# A nanobody against ribosomal protein L29

A phenylalanine presents its flat aromatic ring from a helix of the target, 50S ribosomal protein L29 from Bacteroidota. The site around it mixes other nonpolar side chains with acidic and basic ones, and the binder is a nanobody, a single antibody domain. All structures and binding effects described here come from computation, and none has been measured in a laboratory.

The target sequence is: MDLQEYSIEELEQIISEQQKKILVSYQFLKEEGLSETEKKRIEDDILRLKNQMFQYQVILRKKYSEEFKKSQVGKGDL

The starting nanobody is: QVQLQESGGGLVQAGGSLRLSCAASGTIVSIYIMGWYRQAPGKERELVASILGSGATWYADSVKGRFTISRDNAKNTVYLQMNSLKPEDTAVYYCAVETDSDSLIILDYDYWGQGTQVTVSS

A model of the two together, with the target as the first chain:
């Protein structure tokens, strides 16, 4: 799915879920008894989540800016 | 394809205990994470506890010290021991499993059970 096709609400939900996954993942990394394979997978997944979240955040900021511009145009047309 | 079978839900008085079980069956690949979610009426589904193959665990703050997650890797089964139950623990509890595939993202669980009702009366 093209990232530009997501709504503001959908992007906010996706970002919120990614933030929760990152938080839980860091908490796992603090646990004793974590295998080296599991540690590596969790670290790689954190990096992947952060990269994906950054992409969504950039698009979300652009959509917020467009929404603000629309509200200013409507006010100016009164 | 993986099938998940939850059991152990029911009605219990506040302060009581329940033990949930969830067995994974079917075409089993390596399992990365097993966990429990819950959803109360009108609320979003929330992660309650998760456990890795190594036995490393995570708990939501609302259940720490009361709930214990464990797994039997040989049986592909996850358990949730719920002690000191409160009315706010009332929810449908879902078992979830994330397999060890190349496209996995942590906590993106591939398979879900149908859920088991837990009701805690005051």
């Amino acid at each position: 799915m093209d990232l530009q096709e997501y709504s503001i609400e959908e992007l906010e939900q996706i970002i919120s879920e990614q933030q929760k996954k990152i938080l839980v993942s860091y908490q796992f990394l603090k646990e004793e008894g974590l295998s080296e394979t599991e540690k590596k997978r969790i670290e790689d997944d954190i990096l992947r989540l952060k990269n994906q979240m950054f992409q969504y955040q950039v698009i979300l900021r652009k959509k917020y800016s467009e929404e603000f511009k629309k509200s200013q145009v409507g006010k100016g047309d009164l | 394809q993986v099938q998940l079978q939850e059991s152990g839900g029911g009605l219990v008085q506040a302060g009581g205990s329940l033990r949930l079980s969830c067995a994974a069956s079917g075409t089993i690949v390596s399992i990365y994470i097993m966990g429990w979610y819950r959803q109360a009426p009108g609320k979003e589904r929330e992660l309650v506890a998760s456990i890795l193959g190594s036995g490393a665990t995570w708990y939501a703050d609302s259940v720490k010290g009361r709930f214990t997650i464990s797994r039997d890797n040989a049986k592909n089964t996850v358990y949730l021991q719920m002690n000191s139950l409160k009315p706010e623990d009332t929810a449908v509890y879902y078992c979830a499993v994330e397999t060890d595939s190349d496209s996995l993202i942590i906590l993106d669980y591939d398979y879900w059970g149908q859920g088991t009702q837990v009701t805690v009366s005051s």

Residues are numbered sequentially along each chain, without an antibody numbering scheme. The phenylalanine is target F28. At the start, the nanobody's CDR2 loop gathers around it and hydrogen-bonds to target E38, while CDR3 reaches target K21, R41, D45 and their neighbors. Each variant carries one or more substitutions in the nanobody and is compared with the parent sequence, the best design up to that point.

## The CDR3 loop

What does E98N do, replacing an acid near the base of CDR3 with a neutral amide? Computed binding goes up. Neither side chain has a steady contact with the target, so the visible changes lie elsewhere. The backbones of nanobody S103 and L104 gain hydrogen bonds to target R48 and R41, respectively. Nanobody Y32 comes to rest against target E38, while nanobody I105 loses its contact with target R48. The substitution may act indirectly, by letting the loop settle differently. E98N joins the parent sequence.

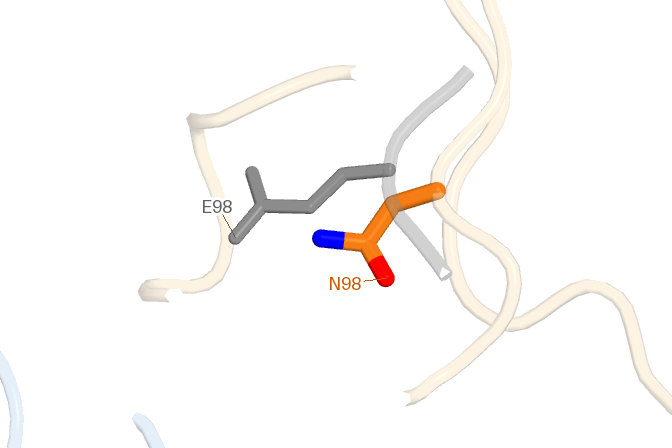
Position 98 in E98N, with no target residue near enough to draw; close-ups show the old side chain in gray, the new one in orange and target residues in blue. In every panel, a dashed line is a polar contact in that particular model; a bond that most other predictions lack is treated as absent in the text.

How does the loop respond to a proline, in I106P? Computed binding falls sharply. In the parent sequence, I106 lies against target I42 and makes a backbone hydrogen bond to target D45. The variant cannot be placed reliably on the target, so its contacts are unknown. Proline has no backbone NH to donate and restricts the shape of the chain, either of which could disrupt this stretch. Isoleucine stays.

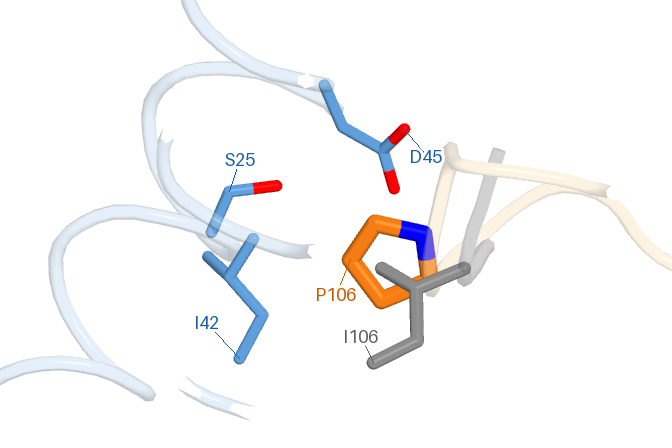
I106P with target S25, I42 and D45.

## CDR2 around the phenylalanine

What happens when S54H puts a ring in place of a small hydroxyl group? Computed binding goes down. Nanobody S54 hydrogen-bonds to target E38 through both its backbone and its side chain, an arrangement well suited to holding a carboxylate. With histidine there is no trustworthy model of the complex to inspect. The larger side chain plausibly cannot reproduce that close geometry, and serine is kept.

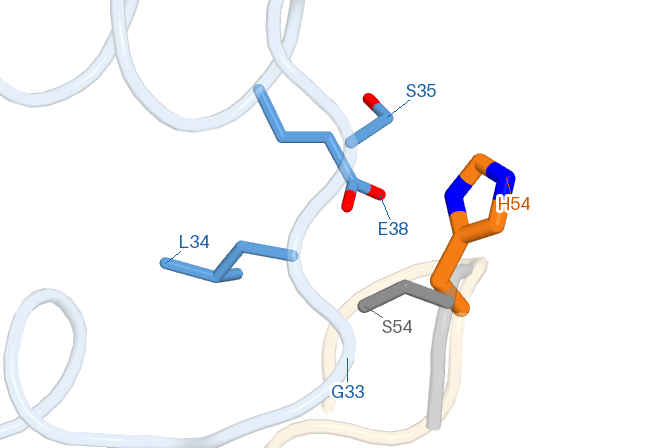
S54H with target G33, L34, S35 and E38.

And if S50G removes a side chain altogether? The variant has lower computed binding. Serine sits against target F28, whereas glycine only grazes it. Nanobody A56 also loses its contact with that ring, Y32 parts from target E38, and S103 gives up its backbone hydrogen bond to target R48. Even a small side chain seems to help seat the phenylalanine, so S50 remains.

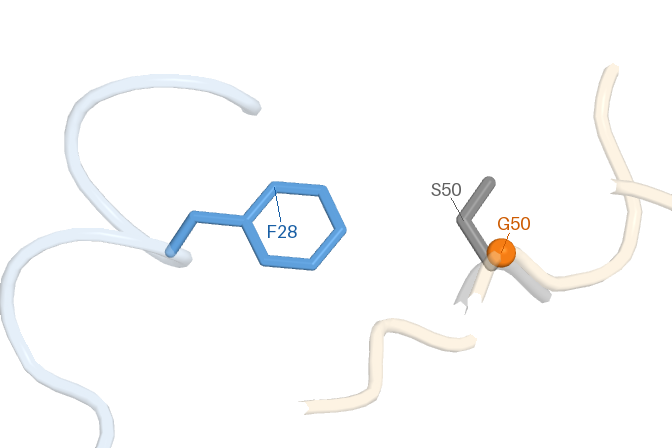
S50G with target F28.

What comes of exchanging one aromatic residue for another, in W58Y? Computed binding rises by a large margin. Tryptophan lies across target V24, Q27 and F28 and hydrogen-bonds to Q27. Tyrosine covers the same residues without that bond. Other contacts disappear too: nanobody Y32 with target E38, nanobody I106 with target I42, and the salt bridge from nanobody D100 to target R41. These losses do not explain the gain, though the smaller ring may fit the helix surface more comfortably. W58Y is carried forward alongside E98N.

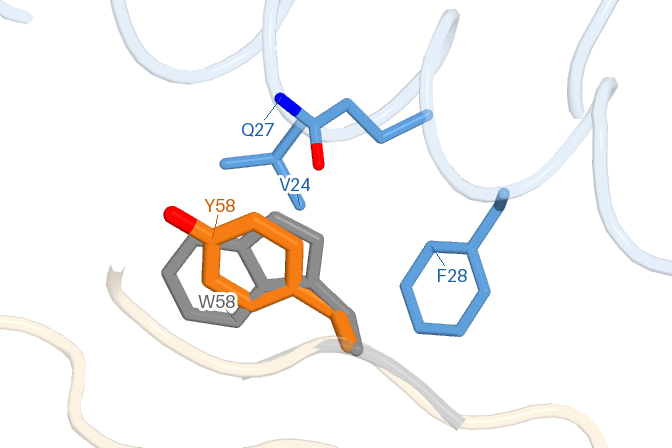
W58Y with target V24, Q27 and F28.

Does T57A, next door, make a difference? Computed binding holds about steady. Threonine and alanine both only brush target F28 and E31, which suggests that threonine's hydroxyl and extra methyl add little to the interface. The parent sequence keeps T57.

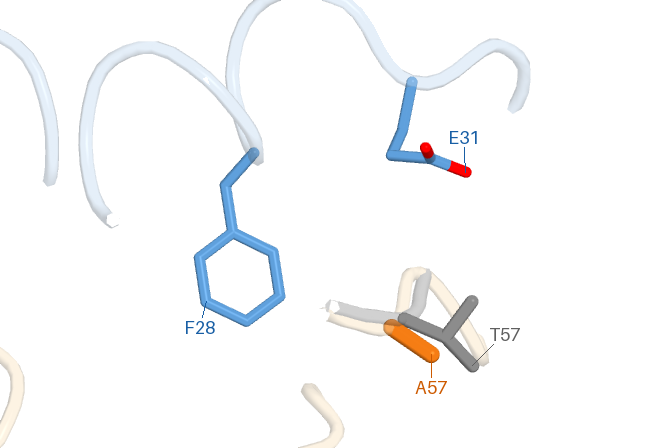
T57A with target F28 and E31.

How does a branched aliphatic side chain fare, in Y58I? Computed binding drops steeply. Isoleucine still meets target Q27 and F28 but no longer reaches V24, and nanobody A56 loses its contact with target F28. The salt bridge from nanobody D100 to target R41 returns, as does the contact of nanobody I106 with target I42, without making up the difference. Being hydrophobic appears insufficient at position 58, where reach and shape probably count as well. Tyrosine stays.

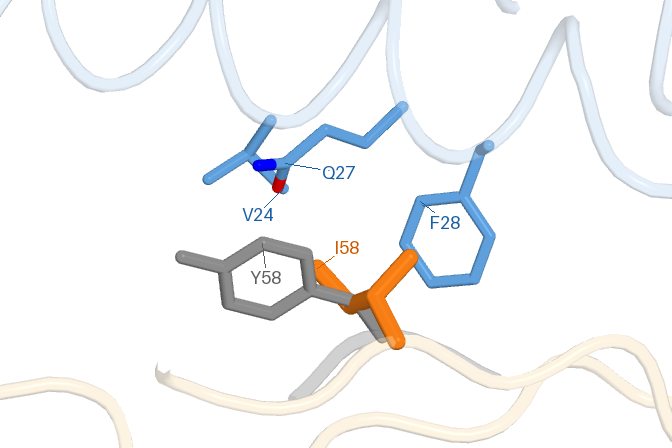
Y58I with target V24, Q27 and F28.

What about Y58L+S101T, which pairs a leucine there with a substitution in CDR3? Computed binding goes down a long way. Leucine touches target Q27, F28 and E31 but misses V24, and nanobody A56 comes away from target F28 and E31. T101 makes a backbone hydrogen bond to target R41, which serine only skimmed, and nanobody S54 gains a hydrogen bond to the backbone of target G33. The resemblance to Y58I points toward position 58, but the effects of the two substitutions cannot be separated. Neither is kept.

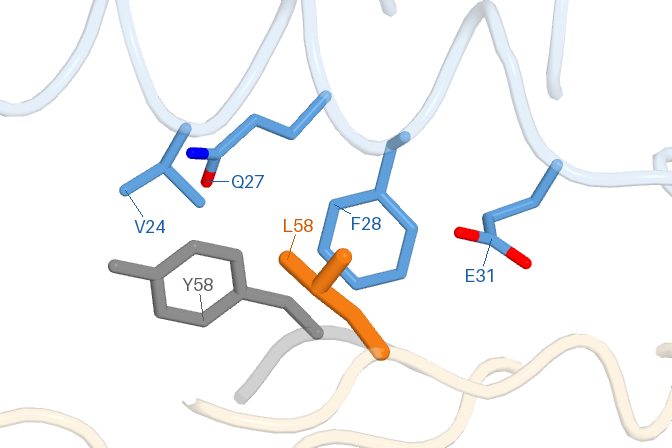
Y58L with target V24, Q27, F28 and E31.

## CDR3 and CDR1 along the charged helix

What follows when I105N makes a nonpolar position polar? Computed binding declines. Isoleucine rests against target D45 and L49. Asparagine keeps the L49 contact and hydrogen-bonds to target R48, but loses the close fit against D45. Nanobody D100 regains its salt bridge to target R41, and I106 its contact with target I42. A likely reading is that the new hydrogen bond, which competes with water, is worth less than isoleucine's snug nonpolar surface. I105 is retained.

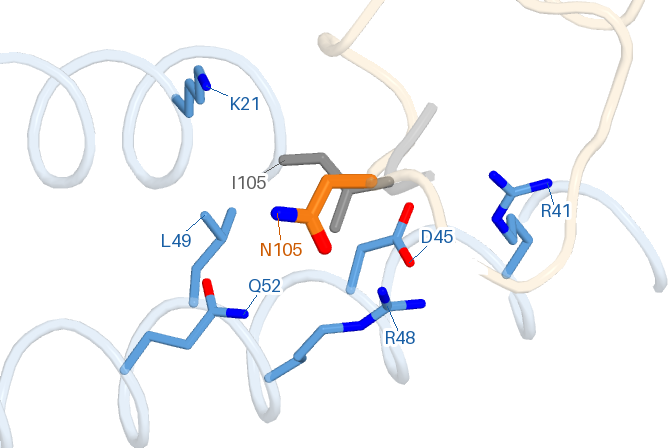
I105N with target K21, R41, D45, R48, L49 and Q52.

What does D100Y do opposite an arginine? It lowers computed binding. In the parent sequence, nanobody D100 makes a backbone hydrogen bond to target R41. Tyrosine lies against that arginine instead, and the bond is gone. Aromatic rings often pair well with arginine, but here the bulk may keep the loop's backbone from approaching. The substitution is dropped.

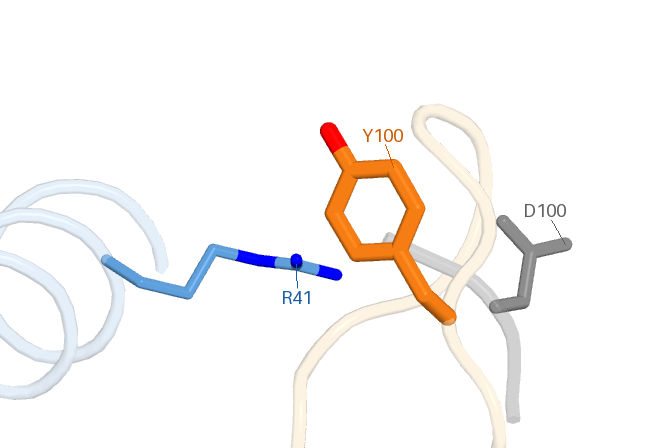
D100Y with target R41.

How does a much larger side chain do, in I105W? Computed binding suffers a large fall. Tryptophan keeps the contacts with target D45 and L49, extends to target K21 and V24, and hydrogen-bonds to target S25. Meanwhile nanobody L107 leaves target K21 and meets F28. The big ring may be crowding its neighbor out of place, so touching more of the target need not mean fitting it better. Isoleucine remains.

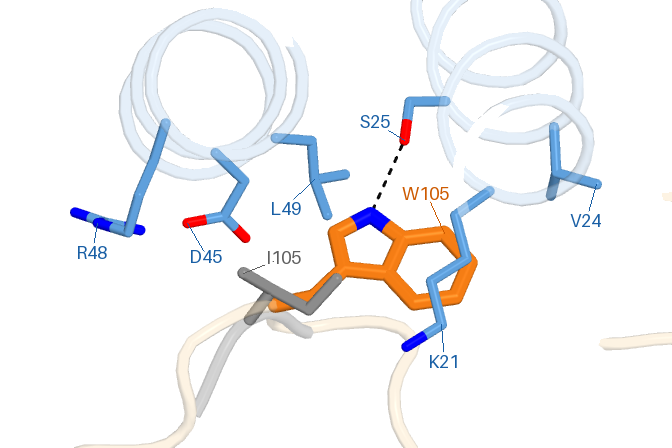
I105W with target K21, V24, S25, D45, R48 and L49.

Over in CDR1, what is the effect of Y32L? Computed binding is essentially unchanged. Although Y32 hydrogen-bonds to target D45 in the starting design, in the current parent sequence it only glances off target R41, and leucine does the same. The salt bridge from nanobody D100 to target R41 reappears without a net benefit. Position 32 seems peripheral at this stage, and tyrosine is left in place.

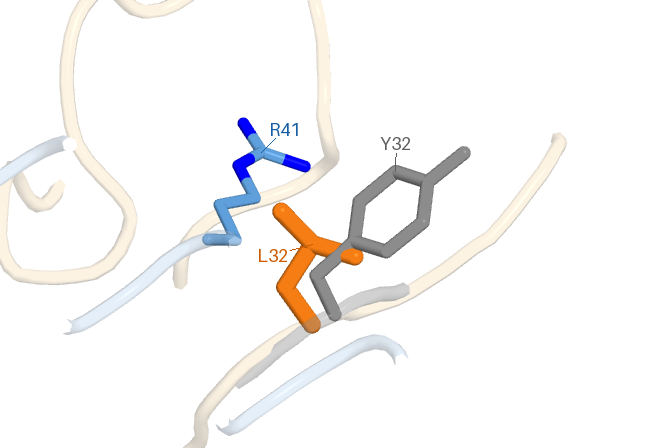
Y32L with target R41.

Where does a small polar side chain lead, in I105S? Computed binding goes down. Isoleucine's firm contacts with target D45 and L49 give way to faint ones with those residues and with target K21 and R48, although nanobody I106 regains target I42. Serine is probably too small to fill the space. Together with the asparagine and tryptophan variants, this suggests a preference for a medium-sized nonpolar residue, and I105 stays.

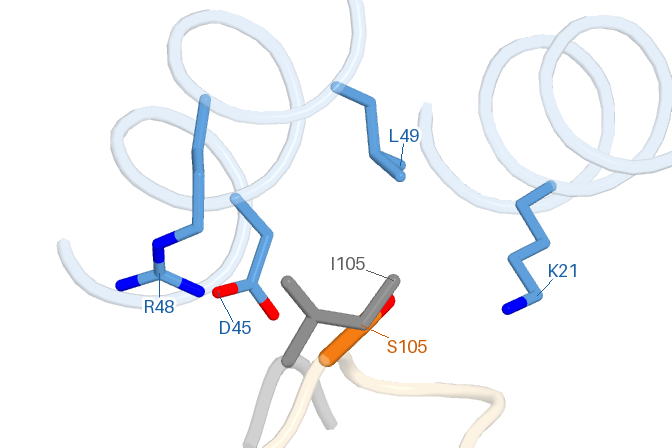
I105S with target K21, D45, R48 and L49.

## The rim of the phenylalanine patch

Does shortening a CDR1 side chain by one carbon matter, in I33V? Computed binding hardly moves. Isoleucine touches target F28, while valine has no lasting contact with the target. This contact therefore looks dispensable, perhaps because CDR2 still surrounds the ring. The parent sequence keeps I33.

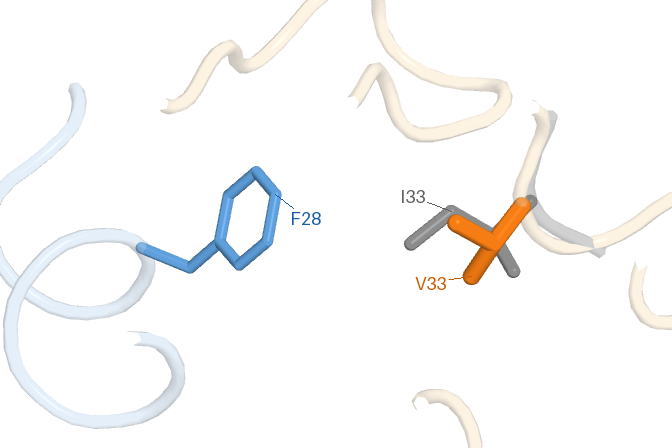
I33V with target F28.

What does a flexible amide bring, in Y58Q? Computed binding decreases. Glutamine spans target V24, Q27 and F28 just as tyrosine does, and adds hydrogen bonds to target E31 and the backbone of Q27. Keeping V24 may be why the loss is smaller than with isoleucine. Still, the added bonds do not seem to replace the broad, rigid face of the tyrosine ring, and Y58 is kept.

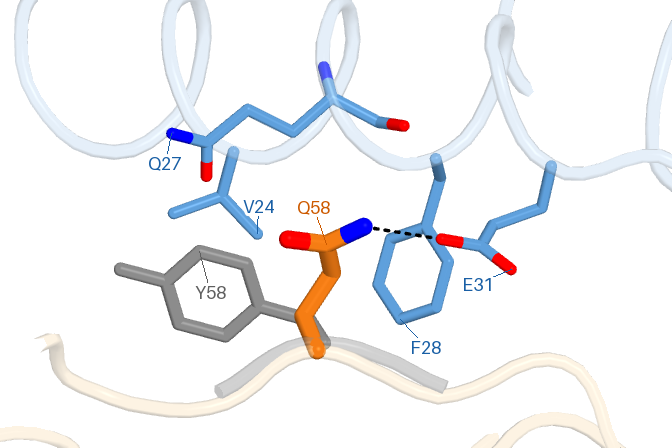
Y58Q with target V24, Q27, F28 and E31.

## CDR3 beside the arginines

What happens when D100S+L104S places two serines in the loop? Computed binding goes up. S100 preserves the backbone hydrogen bond that aspartate made to target R41. S104 keeps leucine's backbone bond to that arginine, adds a side-chain hydrogen bond to it, and gains a backbone bond to target R48. Small polar residues may let the loop draw close to both arginines, although neither substitution is tested alone and the credit belongs to the pair. Both enter the parent sequence.

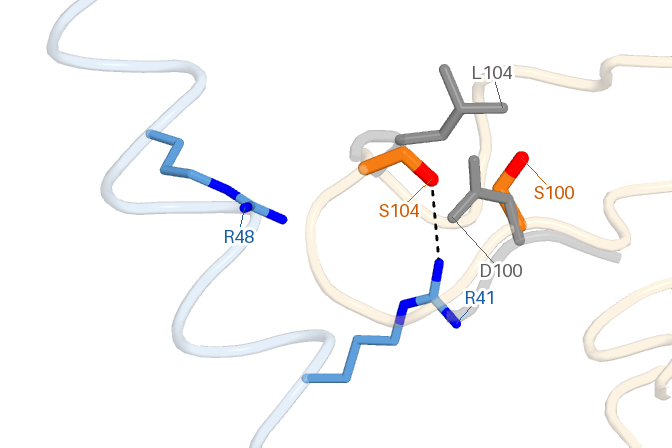
D100S+L104S with target R41 and R48.

## What the target wants

The best design overall is E98N+W58Y+D100S+L104S. Its computed binding is far above that of the starting nanobody, and its interface is modelled with confidence.

Its sequence is: QVQLQESGGGLVQAGGSLRLSCAASGTIVSIYIMGWYRQAPGKERELVASILGSGATYYADSVKGRFTISRDNAKNTVYLQMNSLKPEDTAVYYCAVNTSSDSSIILDYDYWGQGTQVTVSS

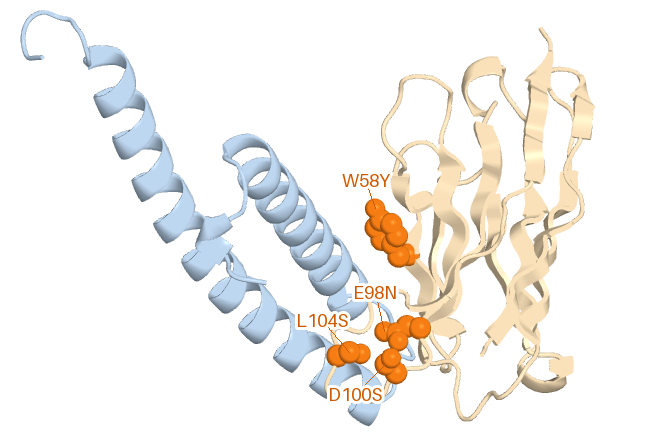
The whole final complex, with the target in pale blue, the nanobody in pale orange and the side chains that differ from the start as orange spheres.

Around target F28, the predictions favor a close-fitting cradle formed by nanobody S50, L52, A56 and Y58. Position 58 does best with tyrosine, whose ring spans target V24, Q27 and F28; tryptophan, isoleucine and glutamine all fall short. Serine is preferred to glycine at position 50, and to histidine at position 54, where it joins the backbone of G53 in holding target E38. Positions 32, 33 and 57 tolerate the substitutions tried.

Along target R41 and R48, the predictions favor backbone hydrogen bonds from nanobody residues 100 to 104, with serines together at 100 and 104 and asparagine supporting the loop at 98. A salt bridge from position 100 appears unnecessary. Position 105 needs a medium-sized nonpolar side chain against target D45 and L49, and position 106 a backbone able to hydrogen-bond to D45. Nanobody L107 lies against target K21 and V24, and nanobody D108 forms a salt bridge with K21, though neither is varied here.

The predictions argue against proline at 106, a bulky ring at 54, 100 or 105, and trading well-fitted nonpolar surface at 58 or 105 for extra hydrogen bonds.